A phenylalanine on a strand beside a helix marks this site, offering its backbone for a binder to pair with. The target is a heavy-metal-associated domain-containing protein from Bacteroidota, and the binder is a nanobody.

Target sequence: METQTVEVFKTNVKQKRQAKRLLNILSQQFPLCRINFDLEDCDKILRVEGNNIRHEKITALVTGHGYRCDILE

Starting nanobody: QVQLVESGGGLVQAGGSLRLSCAASGSLDDVVLEGWYRQAPGKERELVAAITYDGSTNYADSVKGRFTISRDNAKNTVYLQMNSLKPEDTAVYYCNFKDLIITPRTIEVENYWGKGTPVTVSS

The two are predicted to dock like this:
Amino acid sequence: METQTVEVFKTNVKQKRQAKRLLNILSQQFPLCRINFDLEDCDKILRVEGNNIRHEKITALVTGHGYRCDILE
Amino acid sequence: QVQLVESGGGLVQAGGSLRLSCAASGSLDDVVLEGWYRQAPGKERELVAAITYDGSTNYADSVKGRFTISRDNAKNTVYLQMNSLKPEDTAVYYCNFKDLIITPRTIEVENYWGKGTPVTVSS
């Protein structure tokens, strides 16, 4: 039985339009994960919940699209 | 409450064709991606085909040239045309709709999954 985990990232995503584009990309690559942005948070939080989350792949995708993305502990 | 209704699966001989349909009912805000996934016994669920809101498509390498995803936006229905079927295509096929939900605080993806439709390809 796999353990559900939550990974949280600080980003510099400022606009809802930018977040929508990233959510489309992330959702395709991680189709079983629950993913959201909290842009009201000063850290512009990206939250990913699912099994066996590979946080390096998430940060690579977000940074590959021109945004900062750092894991929060 | 959003419900997905899949149809079109079944038993077919190798080389045959099937057309899967998945119709969404209920309230959807902003569908950004629709797709078909499959899961064979003992394996992980894998992407088969996806279509984005702008019409771009993506296929698993194992199905390119044989499967075609299409969408009818007026009916909130996605289709998977499966041609030249092989025994390796045997799996339960799941449709997936991804809806964007914008709340005052968050932007999130809501996933809706069908219950799955079995496809068996006999040799």

All structures are computer models, and all binding effects are predicted from them rather than measured. Numbering is sequential along each chain, not by an antibody scheme, and every swap is in the binder.

At the start, the binder's CDR3 loop lies along the target strand, where I107 and V109 make backbone hydrogen bonds with target F37 and I35. Their side chains join binder L100 against L23 of the target helix. This design is the first running best.

How would you classify the mutant with N to L at position 58, I to S at position 102 and I to Y at position 107?

Result: Affinity-reducing, by prediction. Binder N58 and I102 only graze the target, whereas I107 rests against target K16, L23 and L39. Tyrosine may be too bulky there, but the mutant has no reliable pose to confirm it.

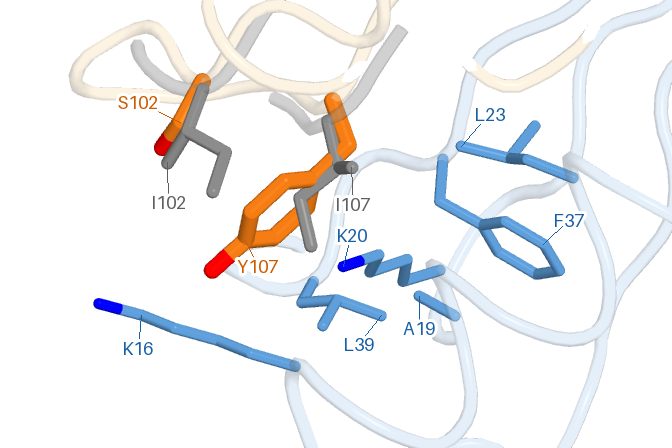
I to Y at position 107 and I to S at position 102 near target K16, L23 and F37, with old side chains gray, new ones orange and target residues blue. Throughout, dashed lines are the polar contacts of just the one model drawn; only those that persist from model to model count as bonds in the text.

A colleague expects poorer binding from Y to N at position 53, K to Y at position 98 and V to L at position 109. Do the models agree?

Result: Yes, predicted binding is poorer. Before the swaps, binder Y53 brushes target N24, K98 meets target S27, and V109 meets target L23 and S27. Crowding near S27 is possible, though the mutant cannot be placed with confidence.

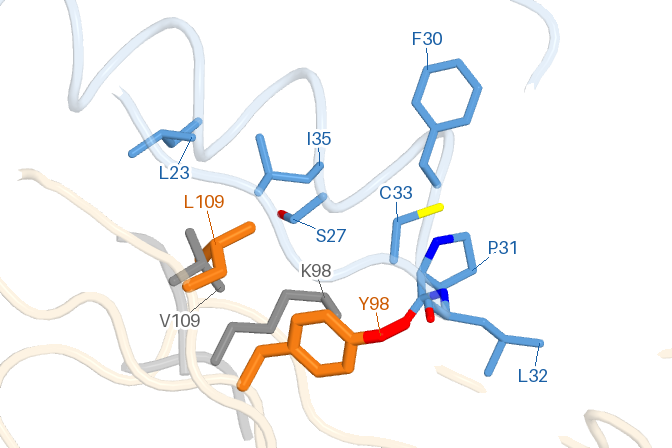
K to Y at position 98 and V to L at position 109, near target L23, S27 and I35.

What's the verdict on K to N at position 98, R to S at position 105 and E to Q at position 108?

Result: Unfavourable, with weaker predicted binding. These CDR3 residues originally touch target S27, D38 and N36, respectively. Serine cannot keep the arginine's salt bridge to D38, but with an uncertain pose and simultaneous swaps, the cause stays open.

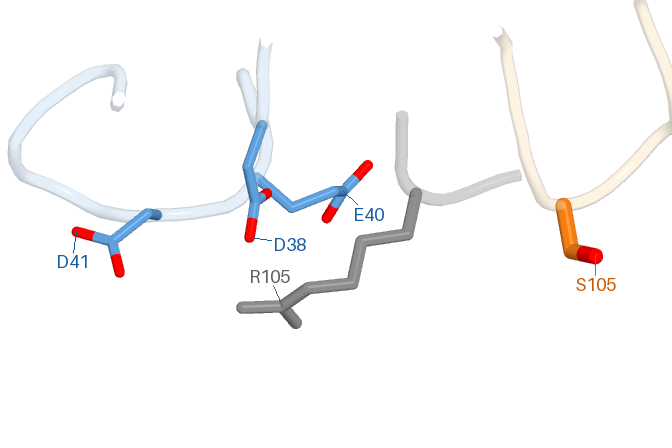
R to S at position 105, laid onto the earlier design's pose, near target D38, E40 and D41.

Is the mutant with N to T at position 58, I to Q at position 107 and N to Y at position 111 worse than the running best?

Result: Yes, it is predicted to be worse. Both asparagines make only marginal contact, while glutamine puts a polar amide where isoleucine meets target L23 and L39. That could cost hydrophobic packing, although no dependable pose emerges.

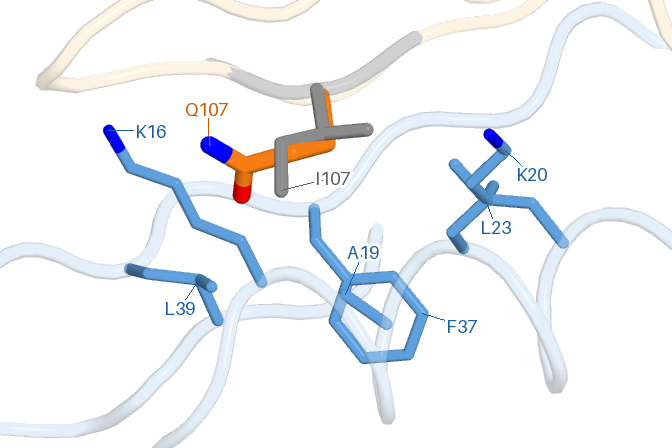
I to Q at position 107, near target K16, L23, F37 and L39.

Quick check on I to K at position 102: gain, loss or wash?

Result: A predicted wash, so the swap is not kept. The isoleucine in CDR3 hardly reaches target K16, and lysine finds no lasting partner, so there seems to be little to lose. Elsewhere, binder Y53 settles against target N24.

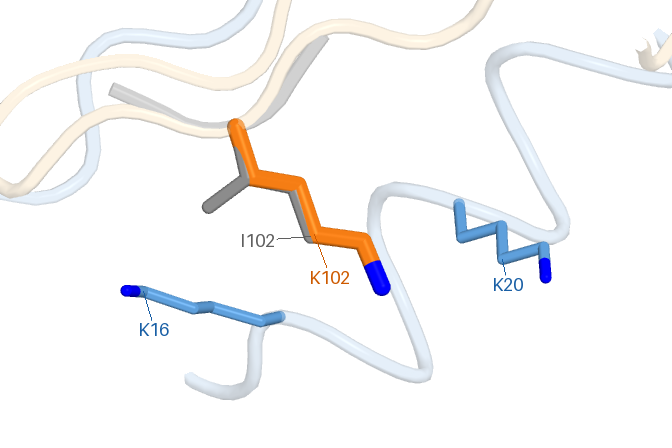
I to K at position 102, near target K16 and K20.

How would you classify L to V at position 33?

Result: Neutral in the models, and not kept. In CDR1, leucine leans on target Q28, while the shorter valine only skims S27 and Q28. New contacts may compensate, as binder T52, Y53 and K98 meet target Q28, N24 and P31, respectively.

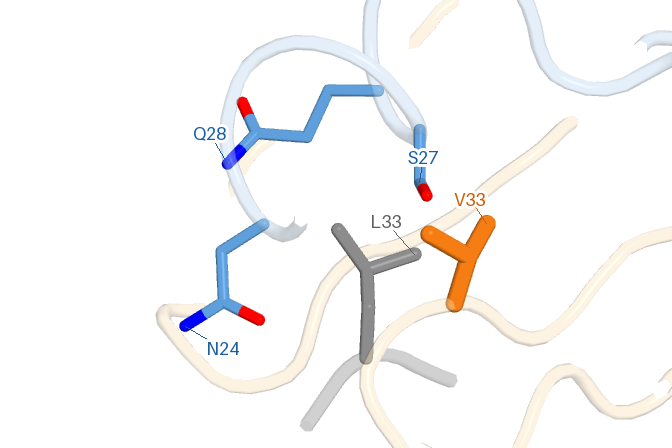
L to V at position 33, near target N24, S27 and Q28.

Is it true that R to S at position 105, V to A at position 109 and N to D at position 111 weaken predicted binding?

Result: Yes, that is the prediction. Serine gives up the salt bridge to target D38, and alanine offers less surface to target L23 and S27. Binder N111 had little contact to lose. Without a trustworthy pose, no single swap can be blamed.

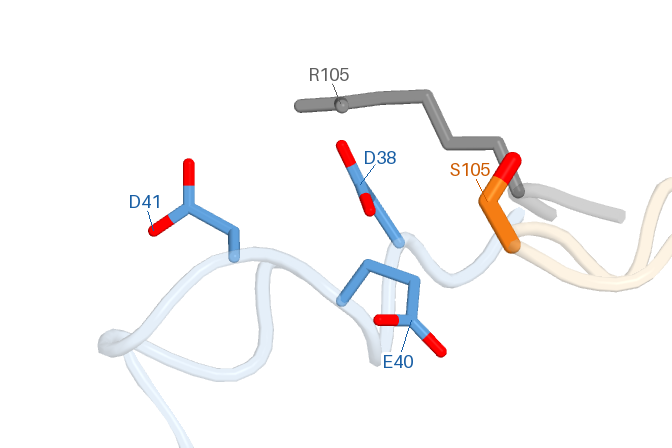
R to S at position 105, near target D38, E40 and D41.

What's the verdict on I to E at position 102?

Result: Favourable, as predicted binding improves. Where isoleucine only grazes target K16, glutamate forms salt bridges with both K16 and K20 and lies against K20. Charge pairing with the helix is the likely reason, consistent with lysine bringing no gain here. This mutant becomes the running best.

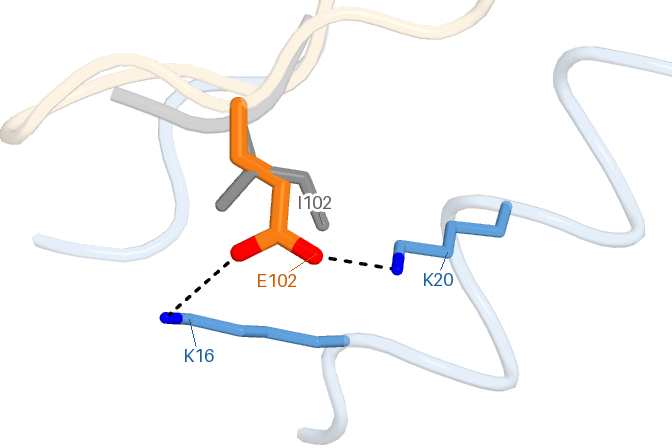
I to E at position 102, near target K16 and K20.

Is the mutant with V to F at position 32 worse than the running best?

Result: No, it is predicted to be better. The CDR1 valine scarcely reaches target N24, whereas phenylalanine rests against it. The larger ring probably closes a gap beside the helix. F32 is carried forward along with E102.

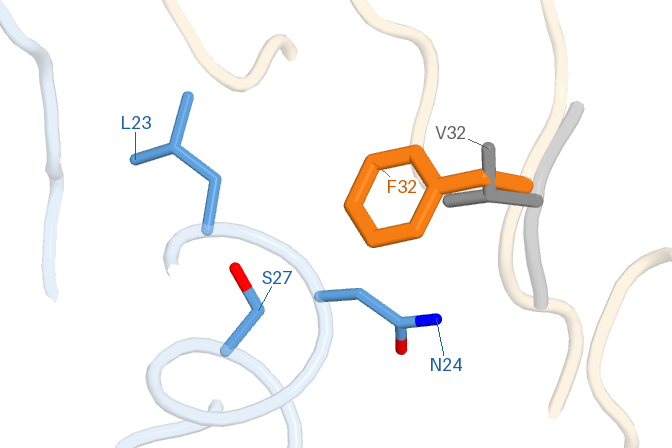
V to F at position 32, near target L23, N24 and S27.

Gain, loss or wash for T to N at position 106?

Result: A predicted loss. This CDR3 threonine sits against target D38, while asparagine hydrogen-bonds to target N36 instead. The new bond apparently does not repay the lost packing, perhaps because polar groups must shed water to pair. T106 stays.

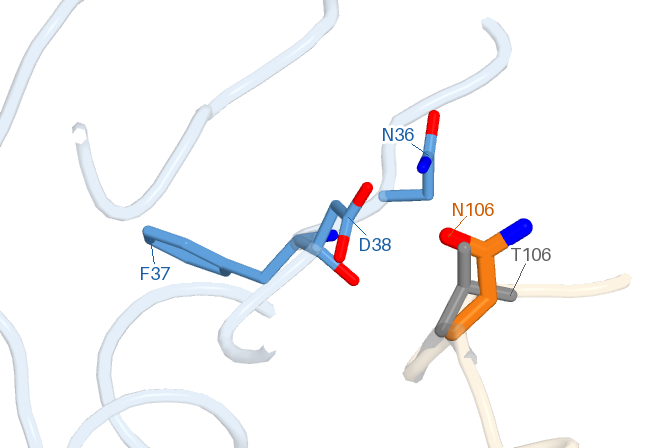
T to N at position 106, near target N36, F37 and D38.

How would you classify F to S at position 32, I to V at position 107 and V to W at position 109?

Result: Strongly affinity-reducing, by prediction. Serine removes the ring that meets target N24, and tryptophan may overfill the space beside target L23, where binder V109 pairs with target I35. Both ideas are tentative, since the models find no convincing placement.

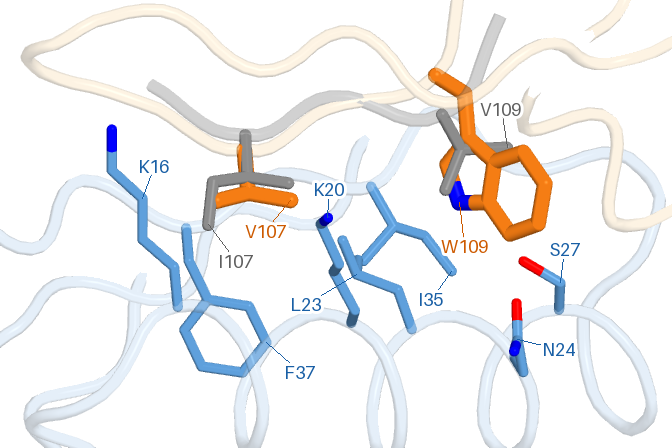
I to V at position 107 and V to W at position 109, near target L23, I35 and F37.

Would a colleague be justified in expecting poorer binding from I to F at position 107?

Result: Yes, predicted binding is far poorer. Phenylalanine keeps the backbone bond to target F37 and reaches target A19 and L39, but leaves L23. Binder L100 also loses L23, and E102 no longer lies against target K20. The ring seems to push the loop off these helix contacts, which new contacts with target S27 and F37 do not offset.

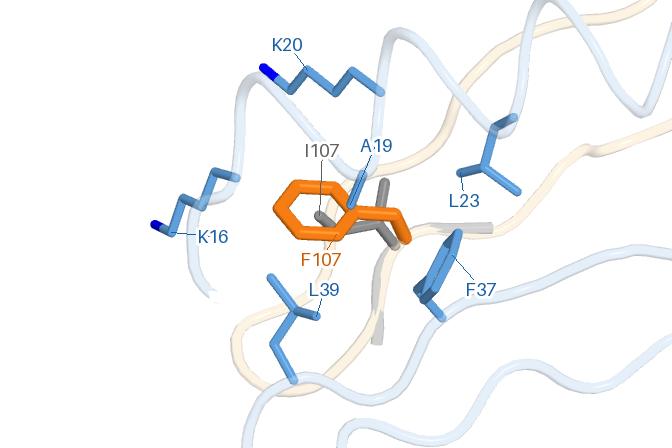
I to F at position 107, near target A19, K20, L23 and L39.

What's the verdict on L to F at position 100, T to G at position 103 and R to S at position 105?

Result: Favourable, with stronger predicted binding, and all three swaps are kept. F100 covers target K20 and L23 as leucine did. Binder T103 had no stable contact, but now the backbones of G103 and P104 hydrogen-bond to target K16. S105 trades salt bridges with target D38 and D41 for a backbone bond to L39 and contact with E40.

Elsewhere, binder N58 gains a hydrogen bond to target Q28, while binder K98 loses one to target P31. Glycine's flexibility may let the loop fit more closely, but the credit belongs to the set.

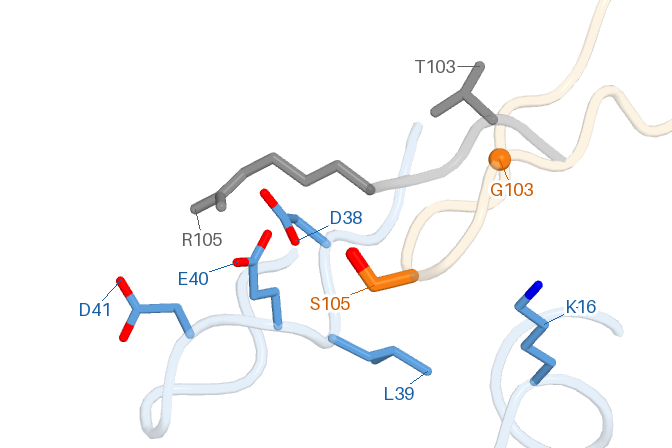
R to S at position 105 and T to G at position 103, near target K16, D38, L39 and E40.

Is the mutant with T to E at position 52, D to T at position 99 and E to V at position 102 worse than the running best?

Result: No, it is predicted to be better, and it becomes the running best. E52 in CDR2 just brushes target N24, and position 99 has no steady contact before or after. V102 rests against target K16 but gives up the salt bridges to K16 and K20. The contacts do not explain the gain.

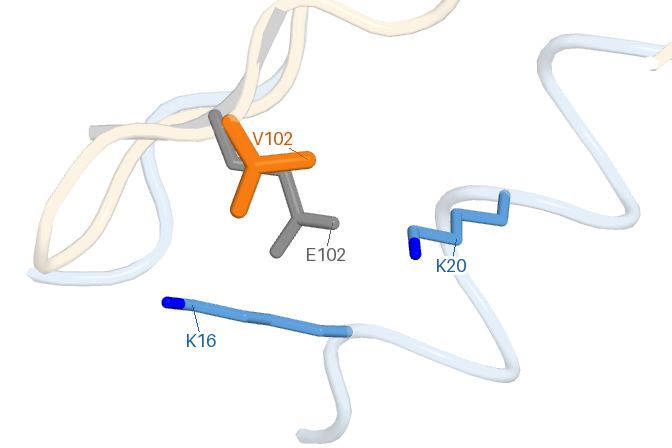
E to V at position 102, near target K16 and K20.

Quick check on P to T at position 104, T to A at position 106 and I to H at position 107: gain, loss or wash?

Result: A large predicted loss. Histidine keeps the backbone bond to target F37 but loses L23, and alanine loses target D38. Target K16 is also stripped of its hydrogen bonds to binder positions 103 and 104 and its contact with V102. The loop appears to loosen, and any of the swaps could contribute.

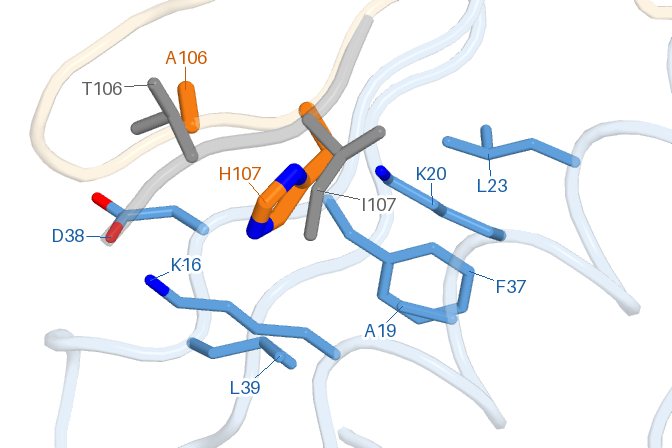
I to H at position 107 and T to A at position 106, near target K16, L23, F37 and D38.

How would you classify I to V at position 107 on its own?

Result: Neutral by prediction, so I107 stays. Valine preserves the contacts with target K16, L23 and F37 and also touches K20. A compact, branched side chain seems sufficient, which suggests that the earlier mutant containing this swap suffered from its other changes.

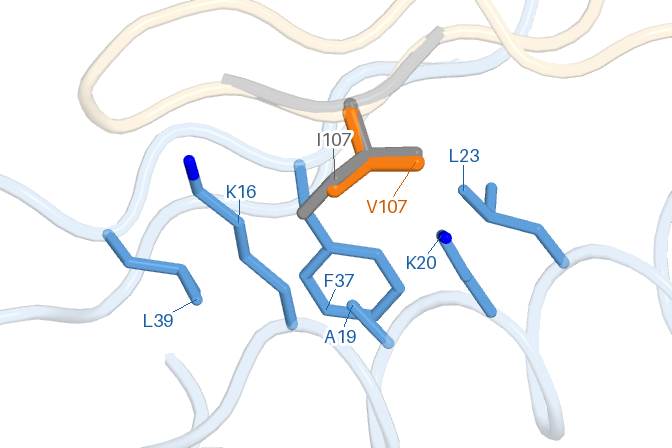
I to V at position 107, near target K16, K20, L23 and F37.

A colleague expects poorer binding from S to I at position 105, E to K at position 108 and V to L at position 109. Do the models agree?

Result: Yes, predicted binding is much poorer. Isoleucine loses serine's hydrogen bond to target E40, and lysine replaces a salt bridge to target R34 with a like charge. L109 keeps valine's contacts, but binder K98 and P104 lose hydrogen bonds to target S27 and K16. The lost polar contacts plausibly add up.

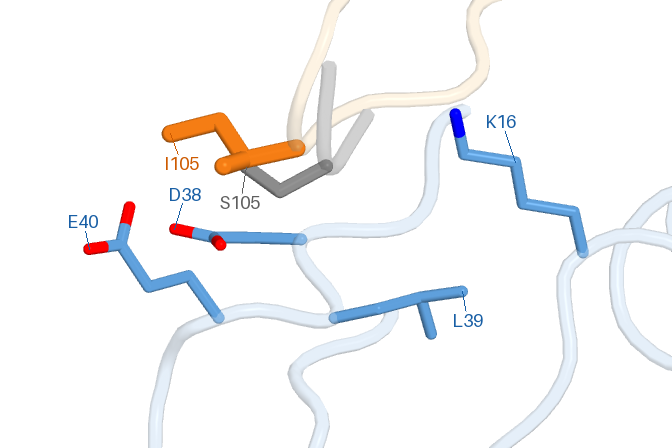
S to I at position 105, near target K16, D38, L39 and E40.

The best design overall carries F32, E52, T99, F100, V102, G103 and S105. It is predicted to bind far better than the start, and its interface is modelled with confidence.

Final nanobody: QVQLVESGGGLVQAGGSLRLSCAASGSLDDVFLEGWYRQAPGKERELVAAIEYDGSTNYADSVKGRFTISRDNAKNTVYLQMNSLKPEDTAVYYCNFKTFIVGPSTIEVENYWGKGTPVTVSS

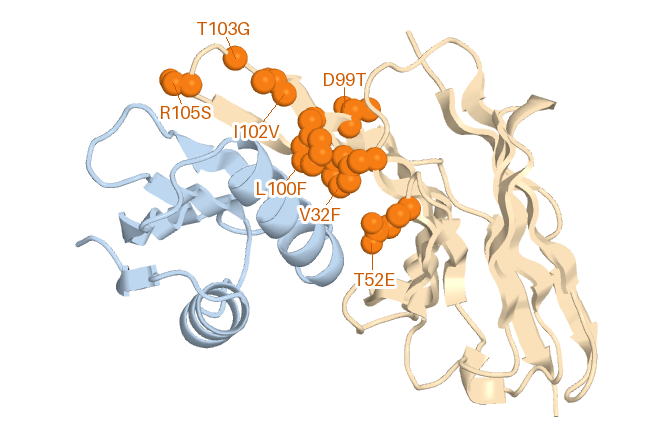
The final complex, with the target pale blue, the binder pale orange and side chains that differ from the start as orange spheres.

What does this target want from a binder? The predictions favour a CDR3 whose backbone at positions 105, 107 and 109 pairs with target L39, F37 and I35. Facing the helix around target L23, they favour isoleucine or valine at 107, valine at 109, and leucine or phenylalanine at 100. Binder T106 against target D38, S105 bonded to target E40 and E108 paired with target R34 complete this stretch.

Near target K16, glutamate at 102 helps as a single swap, although the best design uses V102 and backbone bonds from G103 and P104. At the edges, the predictions favour phenylalanine at 32 against target N24, while framework residues Y37, R45 and W113, never varied, cover target P31 and L32.

They disfavour phenylalanine at 107 and asparagine at 106. On the weaker evidence of combined swaps, they also argue against other rings or polar side chains at 107, resizing V109 and reversing the charge at 108.